Reading a nanobody interface on a CpcS/CpeS chromophore lyase, one change at a time

The target is a chromophore lyase of the CpcS/CpeS family, from an unclassified Gloeocapsa; the chain used here may be only one domain of it. Enzymes of this family help attach light-harvesting pigments to their carrier proteins.

The target sequence is: MEIQEFLDLSVGNWFCQRTTYLLNPEKAENSKSEMTITPLDSAHPDSVRLRQEHHLDTNQTLVGIKSAWNNSVDWGKPKIEGSSLLVVVPDQQHPHTGKLLQSTNLKDQPSLLGNYLIGKDDALTLTVTTPEMTISERIWFPSANFRLRTSFIEAKAGWIKTSFYSEIRKMSPS

The binder is a nanobody, a single antibody domain that makes contact through three loops (CDR1, CDR2 and CDR3) and, here, through part of its framework too.

The starting binder sequence is: EVQLVESGGGLVQAGGSLRLSCVASGILVEDMILAWYRQPPGNERDWVATIYKETIKYADSVKGRFTVSRDNAKNTLYLQMNSLEPEDTATYYCWDFNLLIWGQGTLVTVSS

Computed backbone of the complex, before any changes:
């Protein structure tokens, strides 16, 4: 599976359940959310701005998505919502690998530069390394309507967060 | 609408003290893994300290001079900086590890 197919498969509306483990012993946190993933055109101002921030020339066809989520379905929890952009720049000689660019809609947050790999098992691995943290995520589809994601984030002083996501495609009302 | 806002930066002479504040909204500081980072002019951000519950860890360069504390009623994280040196000059940032959110920063300048 190539990256465009992977992102096309991600497009849609999702019900998400997340379990997060912190390396502080015996703490697991569960959350629920709804997420909408839409295509991001390479000519979109947000895609152009993100690529300019990281000094990437944009004469290539670039693939991207916008993800928007909220936790309204997570009854009894404080309301939180957000969105992010993901733009990928495939390697020319090795199309299963490339760079990724990610940003959020939160005020004054830095965008991130990392790498992606799609393995022979059709799982997408994302890696980001900054001075303050390392992020590794693995995303795959056991079926077209079922998406799994694991996330591992390590920060300074040995703080580690591991998350597991189960994401089920919501069907359009008939 | 999750936000972290730092304040308390300014100009101080070497040997002086400053107290920085990080006010949170949309999250509770008592539930979060919060950190102070600093960015010296022309350099990358450096870790200063992290707090979670009763556990606090400091970078070696600030141990004994800097103290982190938290006021849950005011939803505020503090950095008390004592015995300041010119090399402590930086923009200081509050960071939340749970949501990966940065504040806007507050500039601290330590003159000789």
């Amino acid at each position: 599976m190539e990256i465009q197919e992977f992102l096309d498969l991600s497009v849609g509306n999702w019900f998400c359940q997340r379990t997060t483990y912190l390396l502080n012993p015996e703490k697991a946190e569960n959350s629920k959310s709804e997420m909408t993933i839409t295509p991001l055109d390479s000519a979109h101002p947000d895609s152009v701005r993100l690529r300019q921030e990281h000094h990437l020339d944009t004469n290539q066809t670039l693939v991207g998505i916008k993800s928007a989520w909220n936790n309204s379905v997570d009854w009894g929890k404080p309301k939180i919502e957000g969105s992010s952009l993901l733009v990928v720049v495939p390697d020319q000689q090795h199309p299963h690998t490339g760079k990724l660019l990610q940003s959020t809609n939160l005020k004054d947050q830095p965008s991130l530069l990392g790498n992606y790999l799609i393995g022979k098992d059709d799982a997408l691995t994302l890696t980001v390394t900054t001075p303050e943290m390392t992020i590794s995520e693995r995303i795959w589809f056991p079926s077209a309507n079922f998406r799994l994601r694991t996330s591992f984030i390590e920060a300074k002083a040995g703080w580690i967060k591991t998350s597991f996501y189960s994401e089920i495609r919501k069907m359009s009302p008939s | 609408e999750v936000q972290l806002v730092e304040s308390g930066g300014g100009l101080v002479q070497a040997g002086g003290s400053l107290r920085l504040s990080c006010v949170a909204s949309g999250i509770l500081v008592e539930d979060m893994i919060l950190a102070w980072y600093r960015q010296p002019p022309g350099n990358e951000r450096d870790w200063v300290a992290t707090i979670y519950k009763e556990t606090i860890k400091y970078a070696d360069s600030v141990k004994g001079r800097f103290t982190v504390s938290r006021d849950n009623a005011k939803n505020t994280l503090y950095l008390q900086m004592n015995s300041l040196e010119p090399e402590d000059t930086a923009t200081y940032y509050c960071w939340d590890f749970n949501l990966l959110i940065w504040g806007q920063g507050t500039l601290v300048t330590v003159s000789s």

Residues are numbered sequentially along each chain. Structures and binding effects alike are computed predictions here; nothing has been measured.

The site on the target mixes strands and loops. W159, L22, M133 and I153 offer greasy surface, the lysines K27, K156 and K161 bring positive charge, and E29, E132 and D108 bring negative charge. Loops around P25, P78 and Q109 border the patch. The starting binder lays F97 and L100 of CDR3 on the greasy part, with Y52 of CDR2 over L22 and W159. Each candidate below alters the best design so far, called the reference.

1. The first candidate carries two changes, K53R in CDR2 and F97E in CDR3. K53 sits near the target's K27, a like charge, while F97 packs against I153, A155, W159, I160 and K161 and makes a backbone hydrogen bond to K161. Would the K53R, F97E variant be predicted to bind the target less well than the reference? Yes, less well, so the reference stays. The model gives neither new side chain a reliable position. A likely reason is that a charged glutamate is a poor substitute for phenylalanine on greasy surface, though the pair cannot be separated.

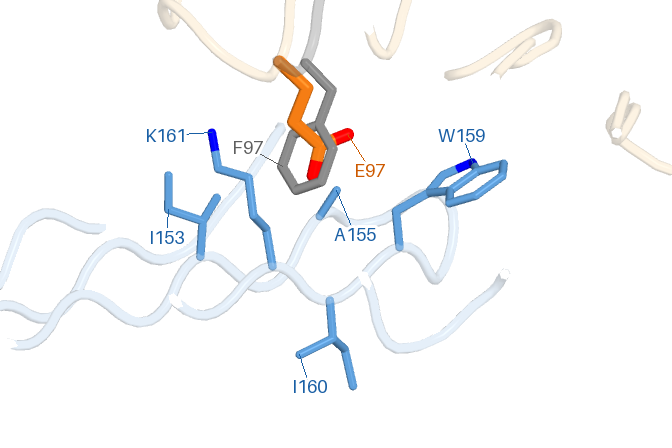
Close-up of F97E, with the old side chain in gray, the new one in orange and target residues I153, A155, W159, I160 and K161 in blue. The close-ups each come from a single predicted structure, whose polar contacts are dashed; the text counts only contacts that most of the models share.

2. The next change is L100F, also in CDR3, where the binder's L100 rests on the target's M133 and I153. With respect to the target, is the L100F variant predicted to bind more tightly than the reference? No; predicted binding is weaker, and leucine is kept. The new ring has no dependable placement. Both side chains are greasy, so size is the likelier problem: phenylalanine may be too bulky here.

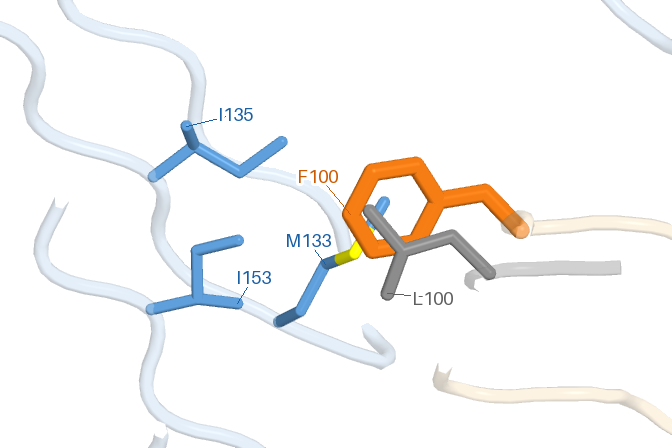
Close-up of L100F beside target residues M133, I135 and I153.

3. Two CDR2 changes come together, Y52R and K57R. Y52 packs on L22 and W159 and hydrogen-bonds to the target's K27; K57 packs on A157 and hydrogen-bonds to its backbone. Might the Y52R, K57R variant be expected to bind the target more poorly? No; predicted binding is similar, and the reference is unchanged. R52 still covers L22 and W159 but now hydrogen-bonds to the backbone of N24, while R57 keeps its bond to A157. Arginine's long, polar side chain probably replaces much of what tyrosine offers.

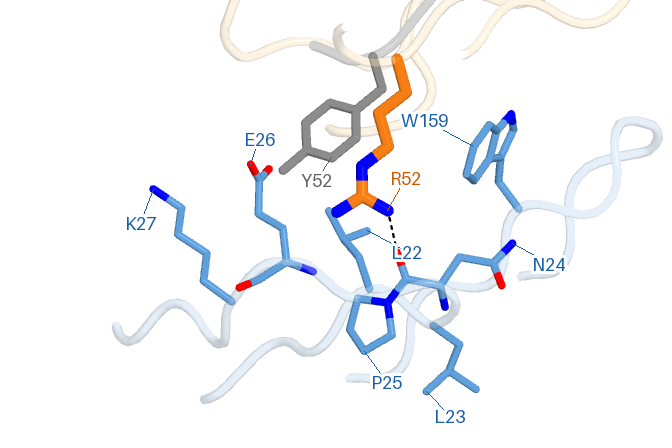
Close-up of Y52R with target residues L22, L23, N24, P25, E26, K27 and W159.

4. T50Y puts a large aromatic ring in CDR2 where the small T50 packs on W159. Should the T50Y variant be considered a downgrade from the reference in predicted binding? Yes, a downgrade, and T50 remains. The tyrosine's position cannot be trusted in the model. Its extra bulk may not fit beside W159, even though two aromatic residues could in principle stack.

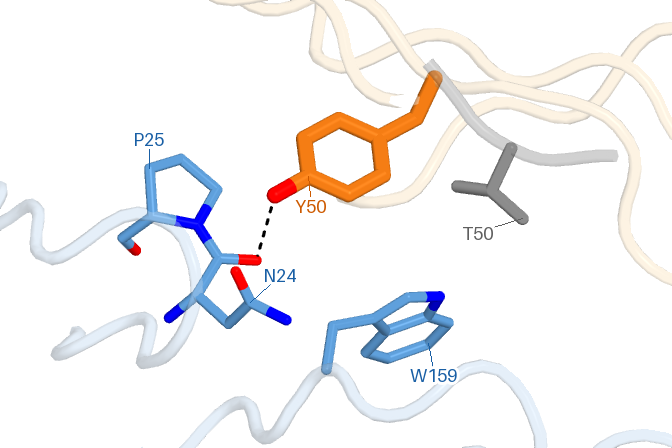
Close-up of T50Y with target residues N24, P25 and W159.

5. T55I swaps a polar CDR2 residue for a greasy one. T55 lies at the edge of the interface, just grazing W159. Is T55I positive, negative or null for predicted affinity? Null, most likely, and the change is not carried forward. I55 now packs on the target's P25, yet this added contact brings no predicted gain. Position 55 appears tolerant.

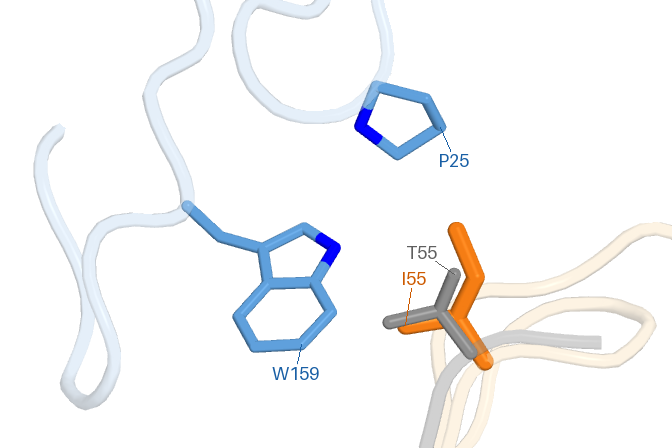
Close-up of T55I with target residues P25 and W159.

6. F97M returns to the CDR3 phenylalanine that covers I153, A155, W159, I160 and K161. Does F97M help or hurt predicted binding? Neither, and F97 stays in the reference. M97 packs on the same five residues, though the backbone bond to K161 is no longer seen. Elsewhere, Y52 trades its hydrogen bond to K27 for one to E29, and Q104 loses its bond to D108. Methionine is also large and greasy, which probably explains why it can stand in.

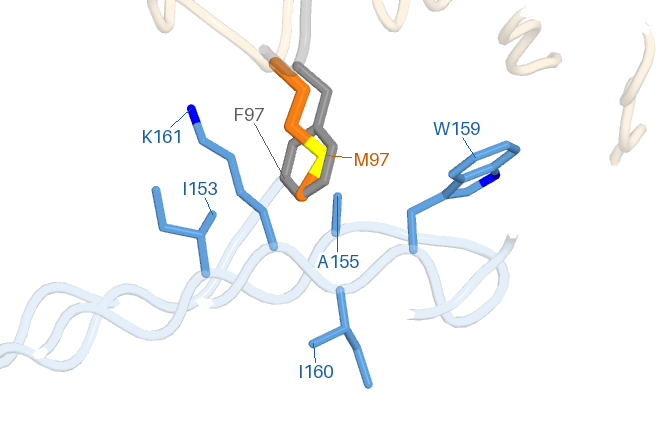
Close-up of F97M with target residues I153, A155, W159, I160 and K161.

7. Y52F and K57R arrive together. The first removes only the hydroxyl of Y52, the residue that packs on L22 and W159 and hydrogen-bonds to K27; the second alters K57, which holds A157. Would the Y52F, K57R variant be predicted to bind less well than the reference? Yes, less well, so neither change is kept. Neither new side chain is placed with confidence. Since K57R is tolerated alongside Y52R, the loss of polarity at 52 is a reasonable suspect, but not a proven one.

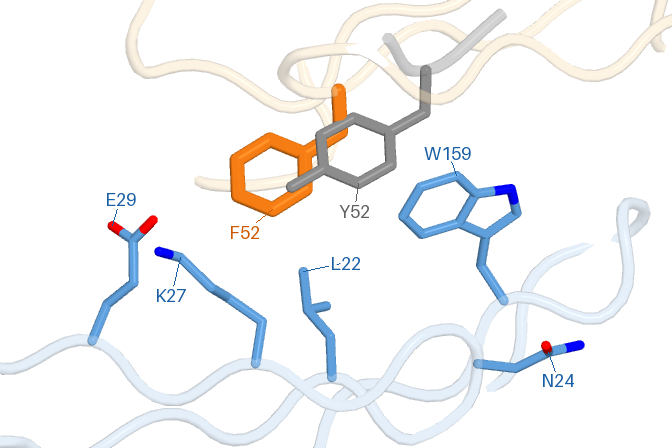
Close-up of Y52F with target residues L22, N24, K27, E29 and W159.

8. I101D places a negative charge in CDR3 where I101 packs on L106 and Q109. Is the I101D variant predicted to bind more tightly than the reference? No; predicted binding is far weaker, and isoleucine stays. The model offers no trustworthy pose for D101. A charged side chain probably pays a high price for sitting against greasy L106.

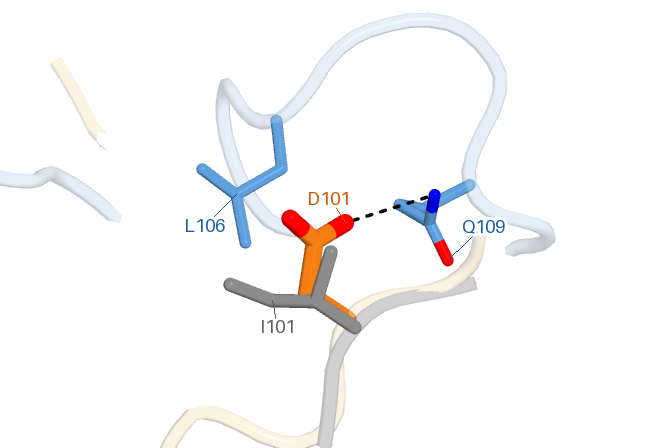
Close-up of I101D with target residues L106 and Q109.

9. N98D changes a neutral CDR3 side chain into an acidic one. N98 contributes a backbone hydrogen bond to K161. Might the N98D variant be expected to bind the target more poorly? No; it is predicted to bind better, and it becomes the new reference. The backbone bond survives, and the binder's E1 now packs on L106. D98 also lies near the target's E29, an unfavorable like charge, so the contacts do not fully explain the gain. The nearby lysines may favor the added negative charge.

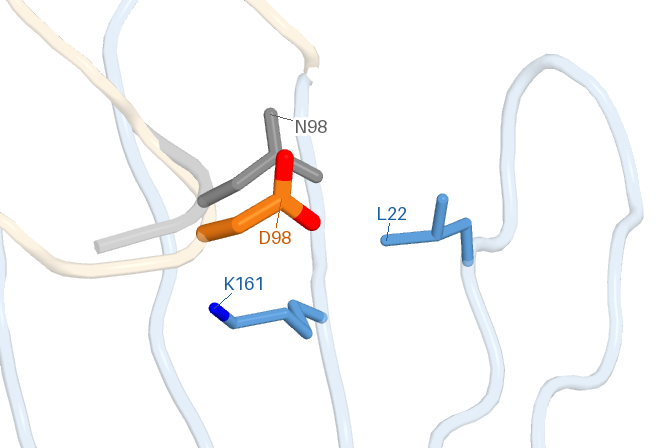
Close-up of N98D with target residues L22 and K161.

10. On this new reference, Y52H is tried alone. Y52 now packs on L22, P25, K27 and W159, still with a hydrogen bond to K27. Should the Y52H variant be considered a downgrade in predicted binding? No, essentially a lateral move, and Y52 is retained. H52 touches only W159, and E1 loses L106. Why so much lost contact costs so little is not clear from the model.

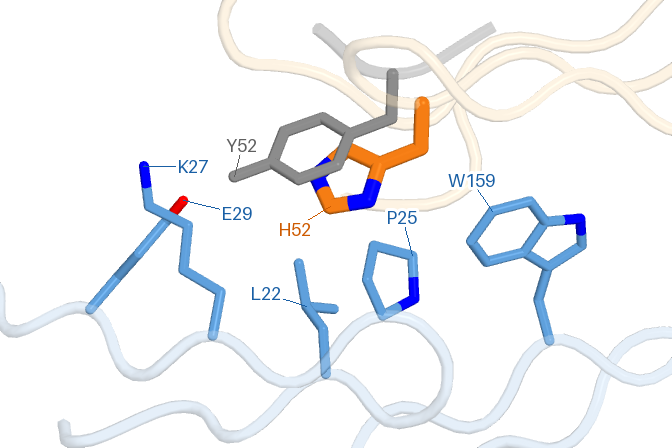
Close-up of Y52H with target residues L22, P25, K27, E29 and W159.

11. Y52H comes back, now paired with L28P in CDR1, where L28 packs on the target's P78. Y52 has the contacts just described. Is the L28P, Y52H pair positive, negative or null for predicted affinity? Positive, most likely, and both changes enter the reference. P28 only grazes P78, but the binder's I27 now packs on P78 and I80, and R45 forms a salt bridge with E132. H52 packs on P25, while I33, T50 and K57 each lose a contact. Y52H alone is neutral, so the gain depends on L28P being present, whether by itself or in combination.

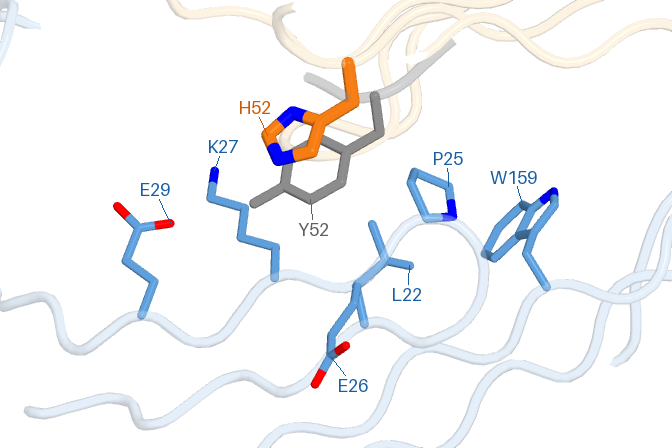
Close-up of Y52H, from the candidate that also carries L28P, with target residues L22, P25, E26, K27, E29 and W159.

12. P28D replaces the new proline, which lightly touches P78, with an aspartate. Does P28D help or hurt predicted binding? It hurts, and P28 stays. D28 finds no lasting partner on the target, and neighboring I27 lets go of P78, although I33 regains L22. A charged side chain is probably a poor match for the greasy surface around P78.

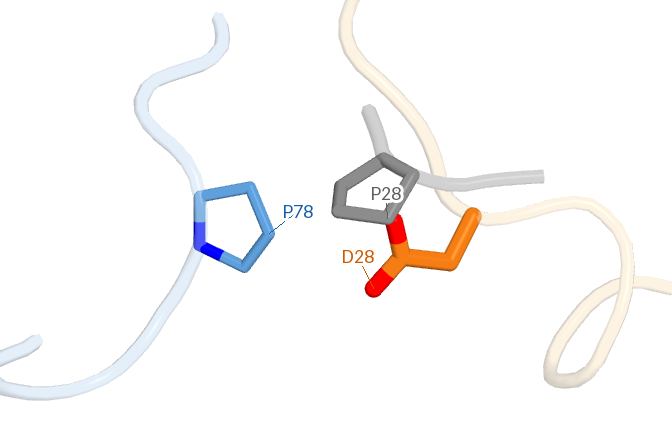
Close-up of P28D with target residue P78.

13. I56K alters a CDR2 residue that has no stable contact with the target. Would the I56K variant be predicted to bind less well than the reference? No, about as well, and I56 is kept. K56 makes no stable contact either, which fits the flat result.

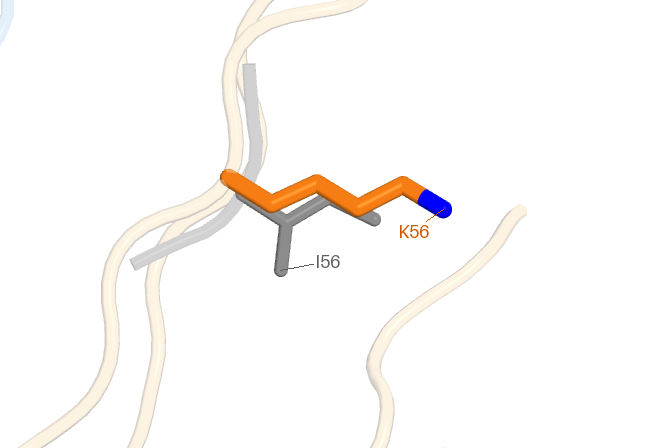
Close-up of I56K, with no target residue near enough to be drawn.

14. I27F in CDR1 joins L100I in CDR3. I27 packs on P78 and I80, and L100 on I153. Is the I27F, L100I variant predicted to bind more tightly than the reference? No; predicted binding is weaker, and both original residues stay. F27 keeps only I80, and I100 shifts to M133. I33, T50 and K57 gain contacts, but E44, R45 and W95 each lose one. The changes remain greasy, so shape may matter more than polarity, and the two cannot be judged separately.

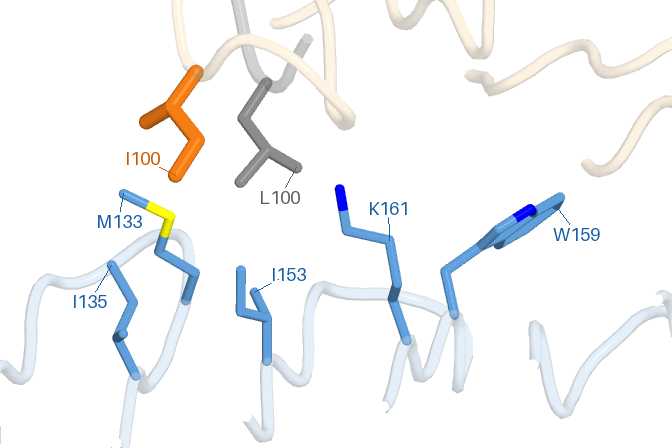
Close-up of L100I with target residues M133, I135, I153, W159 and K161.

15. I33A trims a CDR1 side chain that packs on the target's P25 and K27. Might the I33A variant be expected to bind the target more poorly? No; it is predicted to bind far better, and it becomes the reference. A33 only skims L22, P25 and K27, and I27 loses P78. In return, D31 gains a backbone hydrogen bond to K27, and H52 hydrogen-bonds to the backbone of E26. The smaller side chain may relieve crowding and let its neighbors settle closer.

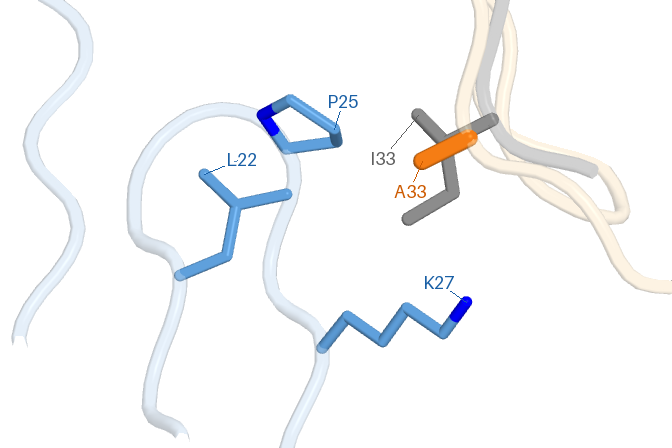
Close-up of I33A with target residues L22, P25 and K27.

That last candidate is the overall best, predicted to bind far better than the starting design. It carries L28P, I33A, Y52H and N98D.

The final binder sequence is: EVQLVESGGGLVQAGGSLRLSCVASGIPVEDMALAWYRQPPGNERDWVATIHKETIKYADSVKGRFTVSRDNAKNTLYLQMNSLEPEDTATYYCWDFDLLIWGQGTLVTVSS

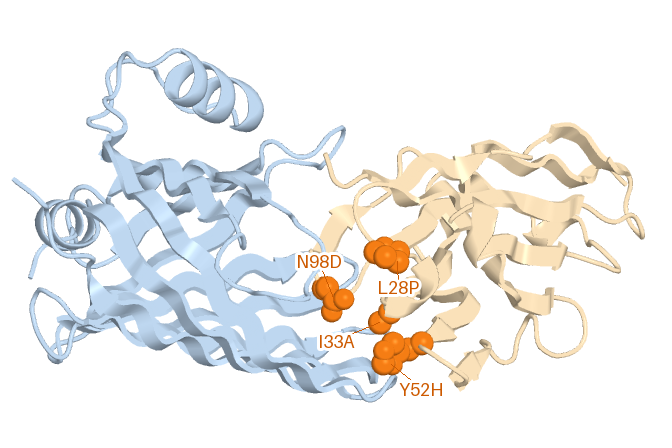
The whole final complex, with the target in pale blue, the binder in pale orange and the side chains that differ from the start as orange spheres.

What does this target want from a binder? The predictions favor a greasy CDR3 core. Position 97 takes phenylalanine or methionine over L22, P25 and W159, while the one candidate with glutamate there does worse. Position 100 favors leucine: phenylalanine is worse, and isoleucine is worse in a paired test. Position 101 needs a greasy residue against L106, and aspartate is strongly disfavored.

At 98, an acid is favored; in the final model, D98 forms a salt bridge with the target's K27 while still lying near E29. Around P25 and K27, small side chains suit positions 33 and 50. Position 52 accepts tyrosine, arginine or histidine, all able to hydrogen-bond, whereas phenylalanine fares worse in a paired test. At 28, proline is preferred to aspartate, while 55 and 56 tolerate the changes tried.

The framework helps as well: E44 and R45 form modelled salt bridges with K156 and E132, though neither position is tested. The predictions advise against placing charge on the greasy patches, or bulk where the fit is already close.